The target is a polymerase beta nucleotidyltransferase domain-containing protein from Chloroflexota.

Target sequence: MAARREQAWAEARKAARLLKEEFGAQRVVLFGSLVREGGRFFDERSDIDLAVWGLAPEHFFDAWAAVERATSQPFDLVDGAHASASLLEVIEAEGVAL

Starting binder: QRRRRLSRRALRAINRARKKQLPQLEQQLEEVRQKMAALKARMAASGGGNPEDARILYEYYYQYQNLRWEVKHLRRLIRQ

Modelled complex:
């Protein structure tokens, strides 16, 4: 549904702002089913997939918890510094910087 | 134009390789998930606060996420 996708985008932008402002993230990229093919396969069981750079490893889980508290949709938070080459390729090919 | 010339034979070979790879990745994903669960249980039993356990958990977590994403991606490609 279009409204579900619009809400998910709004929550993704909220999460990106929180990660940058509260946790010092330098780069946040939305990817996965919400972006791919216009969000055609995004549904209520889908995660919002974010890749993040610039988080201290010791604060990663605190940052994720803060995102989960601030949003209603499940998130999958990927540390870009440790993403595999194949995952980085997907992010570069389809990702949208927030 | 050159992209449209990838042969159907080449596409089938690529898809066969993907189908062979998928169970191996699924096995690796399950192994990491089990290691994470065991570590979380150990940390809960000890009351937490051990920085080494937190570091190891973080390393398992990003391994888990890389494998989980690769499995999801590979499944999507096979369905094409």
């Amino acid at each position: 549904m279009a409204a579900r996708r619009e809400q998910a985008w709004a929550e993704a932008r909220k999460a990106a702002r929180l990660l940058k402002e509260e946790f010092g993230a330098q780069r946040v990229v939305l990817f996965g089913s919400l972006v791919r093919e216009g969000g055609r396969f995004f549904d209520e069981r889908s995660d919002i997939d974010l890749a993040v750079w610039g988080l201290a490893p010791e604060h990663f889980f605190d940052a994720w918890a803060a995102v989960e508290r601030a949003t209603s949709q499940p998130f999958d938070l990927v540390d870009g510094a440790h993403a595999s080459a194949s995952l980085l390729e997907v992010i570069e090919a389809e990702g949208v910087a927030l | 134009q050159r992209r449209r010339r990838l042969s159907r034979r080449a596409l089938r070979a690529i898809n066969r390789a993907r189908k062979k790879q998928l169970p191996q990745l699924e096995q690796q994903l399950e192994e990491v998930r089990q290691k994470m669960a065991a570590l979380k249980a150990r940390m809960a039993a000890s009351g937490g606060g051990n920085p080494e356990d937190a570091r190891i958990l973080y390393e398992y977590y990003y391994q888990y996420q890389n494998l989980r994403w690769e499995v999801k991606h590979l499944r999507r490609l096979i369905r094409q």

All structures here are modeled, and every binding outcome is a prediction from those models, not a measurement.

## Step 1: Tyr62 and Gln65

Problem: The binder's Tyr62 rests against target His82, and its Gln65 hydrogen-bonds to target Asp76. True or false: asparagine in place of Tyr62 and arginine in place of Gln65 would boost affinity?

Solution: False; predicted affinity stays level. Asn62 still meets His82, and Arg65 forms a salt bridge with Asp76, perhaps just trading one polar contact for another. The starting design remains the running best.

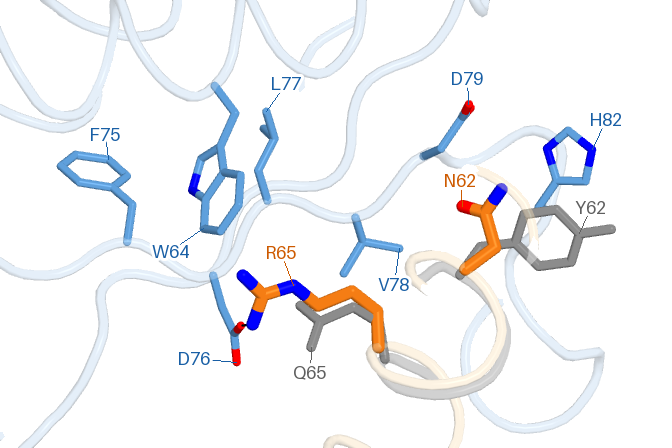
Asn62 and Arg65 near target Asp76 and His82, with old side chains gray, new ones orange and target residues blue. The close-ups each come from a single predicted structure, whose polar contacts are dashed; the discussion ignores those that don't recur across predictions.

## Step 2: Tyr58

Problem: Binder Tyr58 contacts target Pro57, Phe60 and His82 and hydrogen-bonds to Asp79. How would you rate histidine in place of Tyr58?

Solution: Beneficial, the model predicts. His58 hydrogen-bonds to the target's Pro57 backbone and touches Phe61. Binder Tyr62 takes over the bond to Asp79, while Gln65 trades target Asp76 for Val78. The smaller ring may let its neighbors settle better. This becomes the running best.

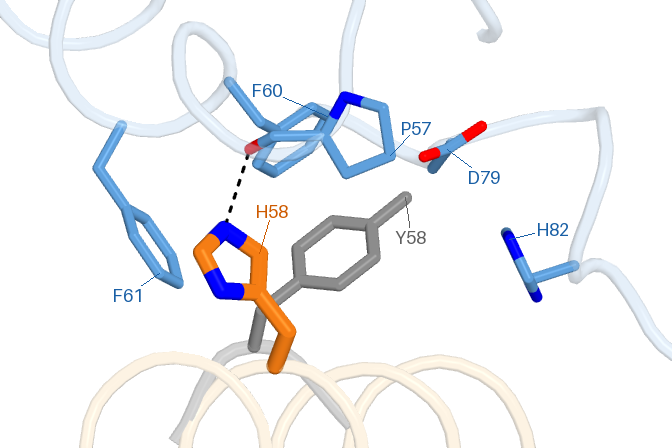
Histidine in place of Tyr58, beside target Pro57, Phe61 and Asp79.

## Step 3: Ala54 and Tyr62

Problem: Binder Ala54 has no lasting target contact, while Tyr62 engages target Asp79 and His82. Do leucine in place of Ala54 and valine in place of Tyr62 damage binding?

Solution: They don't; predicted binding improves greatly. Leu54 reaches target Glu58, Val62 keeps His82, and binder Trp69 shifts from target Ser86 and Val90 toward Phe31. Added nonpolar contact and less crowding may both help, though their effects cannot be separated. Both mutations join the running best.

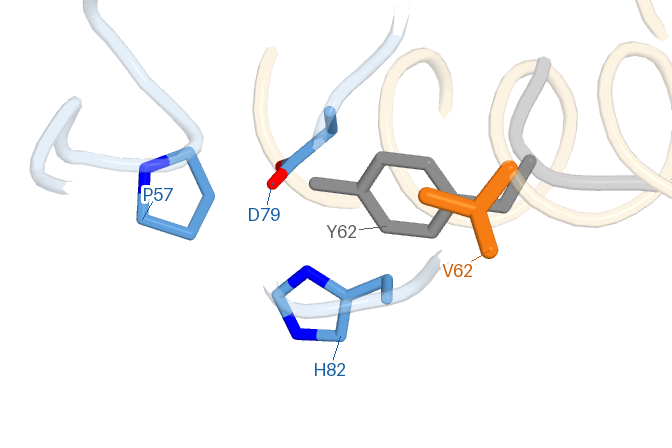
Valine in place of Tyr62, near target Asp79 and His82.

## Step 4: Tyr61 and Arg76

Problem: Binder Tyr61 nestles against target Phe60, Phe61 and Trp64 and hydrogen-bonds to the Leu77 backbone. Binder Arg76 lies near the like-charged target Arg36. Which way do isoleucine in place of Tyr61 and isoleucine in place of Arg76 shift affinity?

Solution: Downward; predicted affinity drops. Ile61 keeps the aromatic neighbors but cannot make the hydrogen bond, and Ile76 only grazes Arg36. Losing tyrosine's ring and hydroxyl may outweigh any relief from repulsion. Neither is kept.

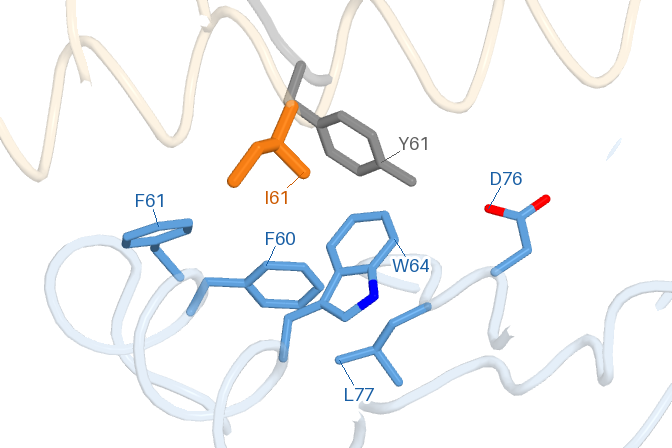
Isoleucine in place of Tyr61, facing target Phe60, Phe61 and Trp64.

## Step 5: Tyr61 and Gln65

Problem: Next to Tyr61 and its aromatic partners, binder Gln65 touches target Val78 and hydrogen-bonds to the Asp79 backbone. Do methionine in place of Tyr61 and isoleucine in place of Gln65 make the binder stickier?

Solution: No, it is predicted to be less sticky. Met61 retains the aromatic contacts and Ile65 meets target Trp64, Asp76 and Val78, but both backbone bonds vanish. Nonpolar contact alone seems insufficient, and the pair is dropped.

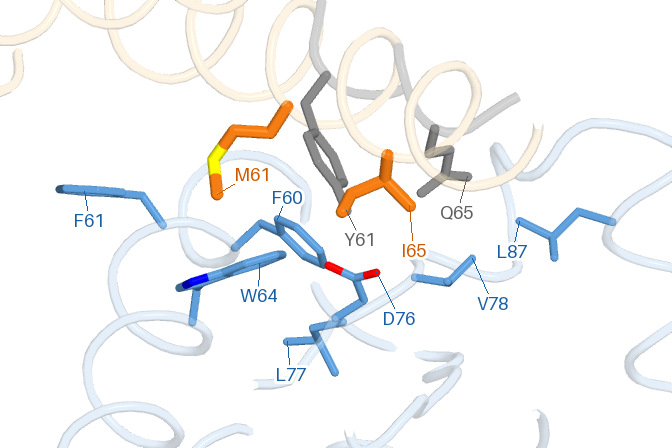
Met61 and Ile65 near target Trp64, Leu77 and Val78.

## Step 6: Glu59 and His73

Problem: Neither Glu59 nor His73 of the binder steadily touches the target. True or false: alanine in place of Glu59 and isoleucine in place of His73 would boost affinity?

Solution: True, computed affinity goes up. Ile73 lies against target Ser86 and Val90, and binder Arg76 gains a salt bridge to target Glu94. Ala59 makes no steady contact, so covering the hydrophobic Val90 is a plausible but unisolated cause. Both enter the running best.

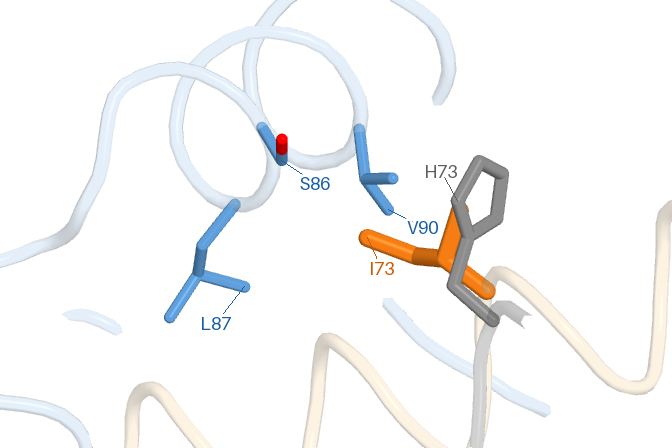
Isoleucine in place of His73, near target Ser86, Leu87 and Val90.

## Step 7: Arg55 and Arg68

Problem: Binder Arg55 and Arg68 form salt bridges with target Glu58 and Asp76, respectively. How would you rate histidine in place of Arg55 with asparagine in place of Arg68?

Solution: Neutral, according to the prediction. His55 hydrogen-bonds to Glu58 and touches target Pro57. Asn68 hardly reaches Asp76, but binder Lys72 now pairs with it, possibly compensating. The running best stands.

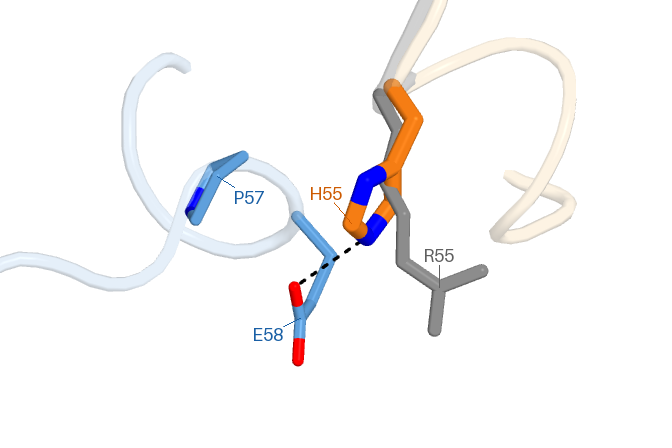
Histidine in place of Arg55, beside target Pro57 and Glu58.

## Step 8: Lys19

Problem: Lys19, on the binder's first helix, has no regular target partner. Does arginine in place of Lys19 damage binding?

Solution: It doesn't; modeled binding is stable. Arg19 keeps the charge and also sits away from the target, probably explaining the tie. It is not adopted.

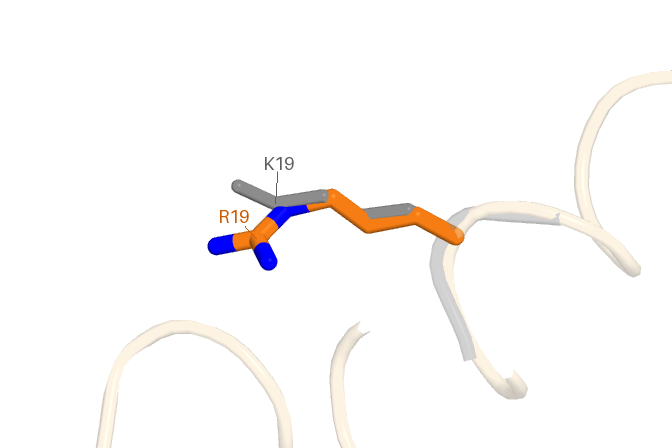
Arginine in place of Lys19, with no target residue near enough to draw.

## Step 9: Lys72 and Arg79

Problem: In the running best, Lys72 and Arg79 lack steady target contacts. Which way do arginine in place of Lys72 and alanine in place of Arg79 shift affinity?

Solution: Neither direction; expected affinity is about unchanged. Arg72 bridges target Asp49 and Asp76, while Ala79 stays unengaged. The cost of pulling charges from water may offset their attraction. Neither is kept.

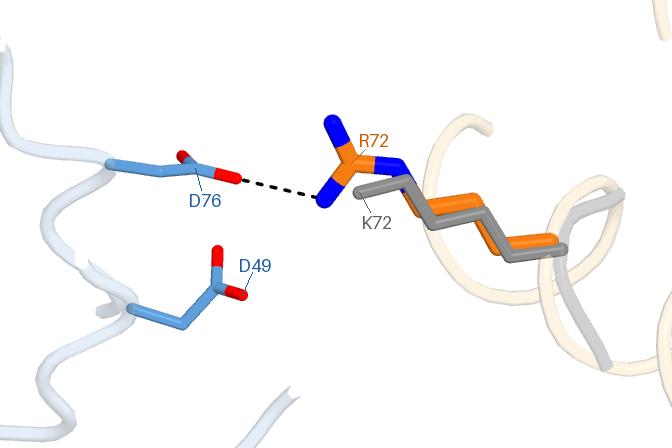
Arginine in place of Lys72, near target Asp49 and Asp76.

## Step 10: Leu57 and Val62

Problem: Binder Leu57 leans on target Phe61, and Val62 on target His82. Do glycine in place of Leu57 and leucine in place of Val62 make the binder stickier?

Solution: No, the model makes it less sticky. Gly57 nearly loses Phe61, Leu62 adds target Asp79, and binder Leu54 and His58 lose contacts. Glycine removes hydrophobic cover and tends to loosen helices, though Leu62 may share the blame. Both are discarded.

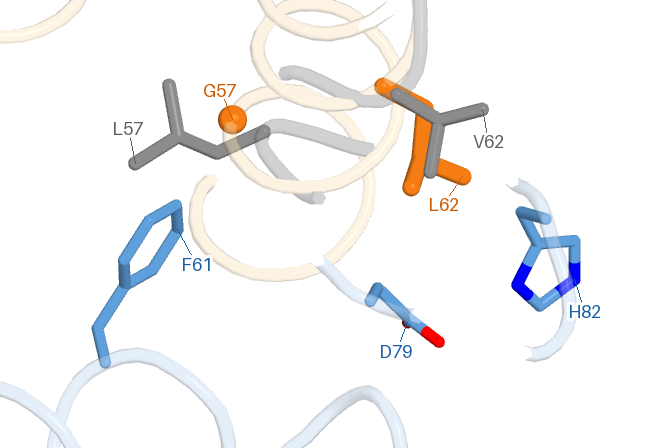
Gly57 and Leu62 near target Phe61, Asp79 and His82.

## Step 11: Gln34 and Lys72

Problem: Binder Gln34, on the first helix, and Lys72 have no steady target partners. True or false: lysine in place of Gln34 and arginine in place of Lys72 would boost affinity?

Solution: False; predicted affinity holds level. Lys34 stays clear, and Arg72 again bridges target Asp49 and Asp76, apparently to little effect. The running best stays.

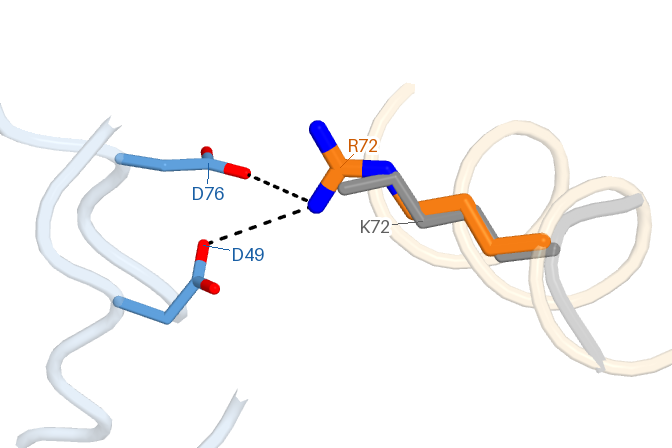
Arginine in place of Lys72, with target Asp49 and Asp76.

## Step 12: Arg68 and Arg79

Problem: Binder Arg68 pairs with target Asp76, while Arg79 is unengaged. How would you rate lysine in place of Arg68 with alanine in place of Arg79?

Solution: Neutral, the model suggests. Lys68 preserves the salt bridge and Ala79 has no contact to lose, so either positive side chain seems adequate at 68. Neither mutation is retained.

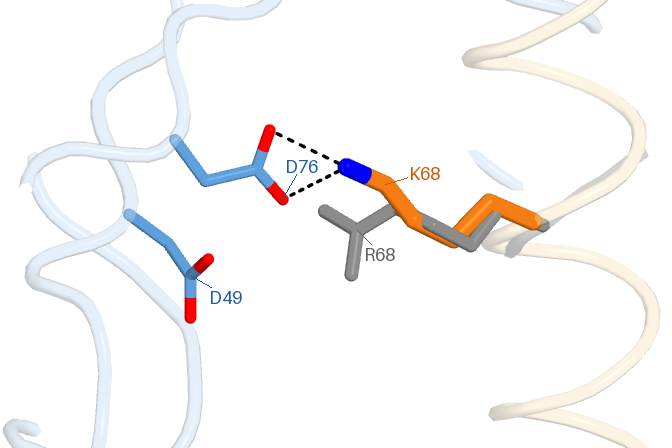
Lysine in place of Arg68, near target Asp49 and Asp76.

## Step 13: Tyr61 and Gln65

Problem: Binder Tyr61 meets the target's aromatic cluster and hydrogen-bonds to Asp76 and the Leu77 backbone; Gln65 bonds to the target's Asp79 backbone. Do arginine in place of Tyr61 and isoleucine in place of Gln65 damage binding?

Solution: They do; predicted binding suffers badly. Arg61 keeps only target Trp64, Ile65 touches Trp64 and Val78, and those hydrogen bonds disappear. Step 5 also carried Ile65, on an earlier background, and fell less, suggesting that charge suits this cluster especially poorly. Both are rejected.

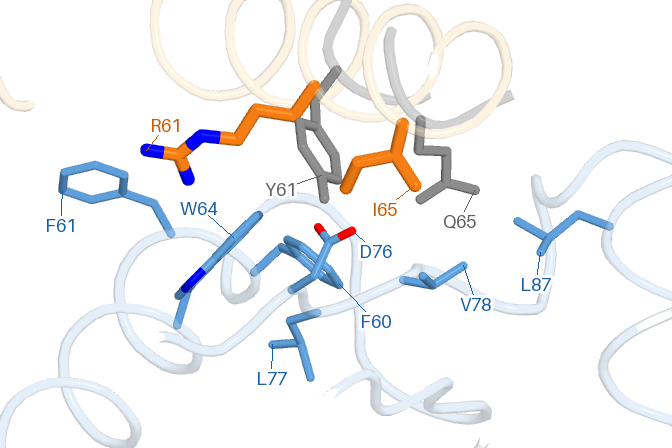
Arg61 and Ile65 near target Phe60, Phe61, Trp64 and Val78.

## Step 14: Val32 and Gln34

Problem: Val32 and Gln34 sit on the binder's first helix without steady target contact. Which way do aspartate in place of Val32 and lysine in place of Gln34 shift affinity?

Solution: Neither way; computed affinity is much the same. Both new charges are probably too distant from the target to matter. The running best is unchanged.

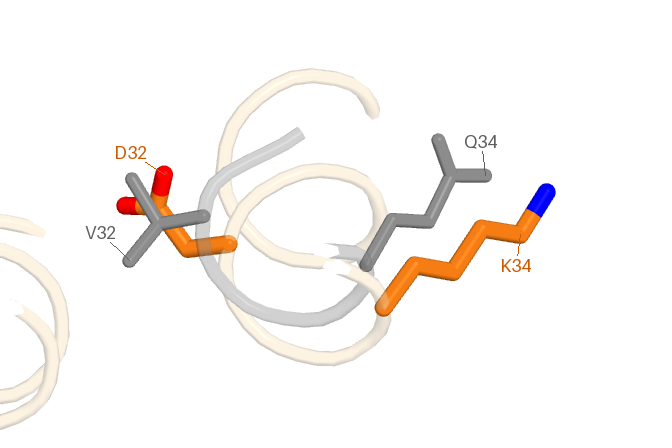
Asp32 and Lys34, with no target residue near enough to draw.

## Step 15: Asn66

Problem: Binder Asn66 hydrogen-bonds to the backbone of target His82 and Ser84 and fits against Ala83 and Ser84. Does glutamine in place of Asn66 make the binder stickier?

Solution: No, it is predicted to be far less sticky. Gln66 keeps only the His82 bond, and binder Gln65 loses target Val78 and Asp79. One extra carbon apparently pushes the amide out of register with this loop. Asn66 stays.

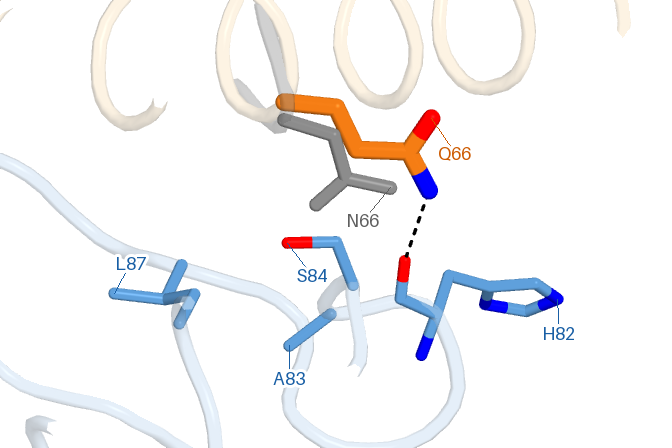
Glutamine in place of Asn66, beside target His82, Ala83 and Ser84.

## Step 16: Arg55 and Trp69

Problem: Binder Arg55 pairs with target Glu58, and Trp69 spans target Phe31, Asp49 and Leu87. True or false: lysine in place of Arg55 and methionine in place of Trp69 would boost affinity?

Solution: False; modeled affinity goes down. Lys55 touches Glu58 without a salt bridge, Met69 reaches only target Leu87 and Val90, and binder Arg76 loses target Glu94. Step 7 tolerated losing Arg55, so the missing broad ring is the likelier cause. Neither is kept.

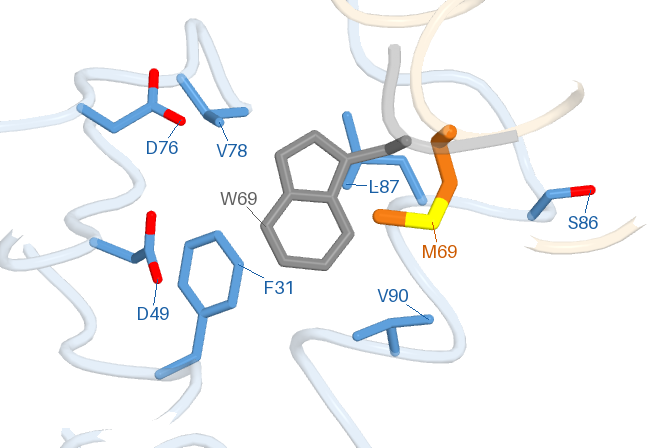
Methionine in place of Trp69, near target Phe31, Leu87 and Val90.

## What the target wants

The overall best comes from step 6. It carries Leu54, His58, Ala59, Val62 and Ile73, and is predicted to bind far better than the start.

Final binder: QRRRRLSRRALRAINRARKKQLPQLEQQLEEVRQKMAALKARMAASGGGNPEDLRILHAYYVQYQNLRWEVKILRRLIRQ

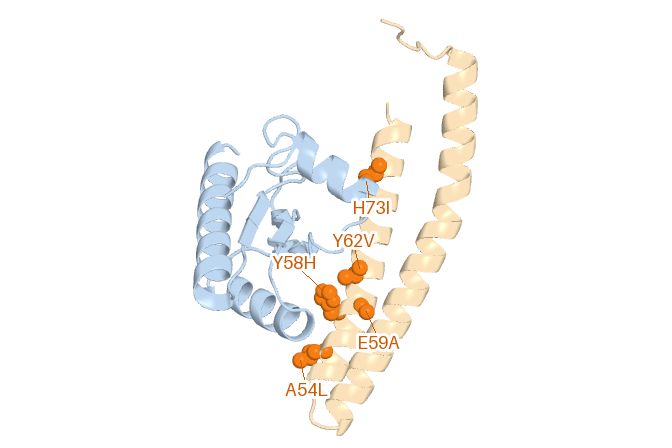
The final complex, with the target pale blue, the binder pale orange and changed side chains as orange spheres.

The binder's second helix carries the interface. The predictions favor tyrosine at 61 against the target's aromatic cluster, and glutamine at 65 and the short asparagine at 66 for bonds to its backbone. They favor histidine at 58 near target Pro57 and tryptophan at 69 over target Phe31 and Leu87. Nonpolar side chains suit 54, 57, 62 and 73, facing target Glu58, Phe61, His82 and Val90, respectively. Apart from 58 and 66, these preferences rest on paired mutations.

The predictions argue against charged or aliphatic replacements at 61, a longer amide at 66, and probably glycine at 57 or a smaller side chain at 69. Extra salt bridges around target Asp76 and first-helix mutations bring no predicted gain.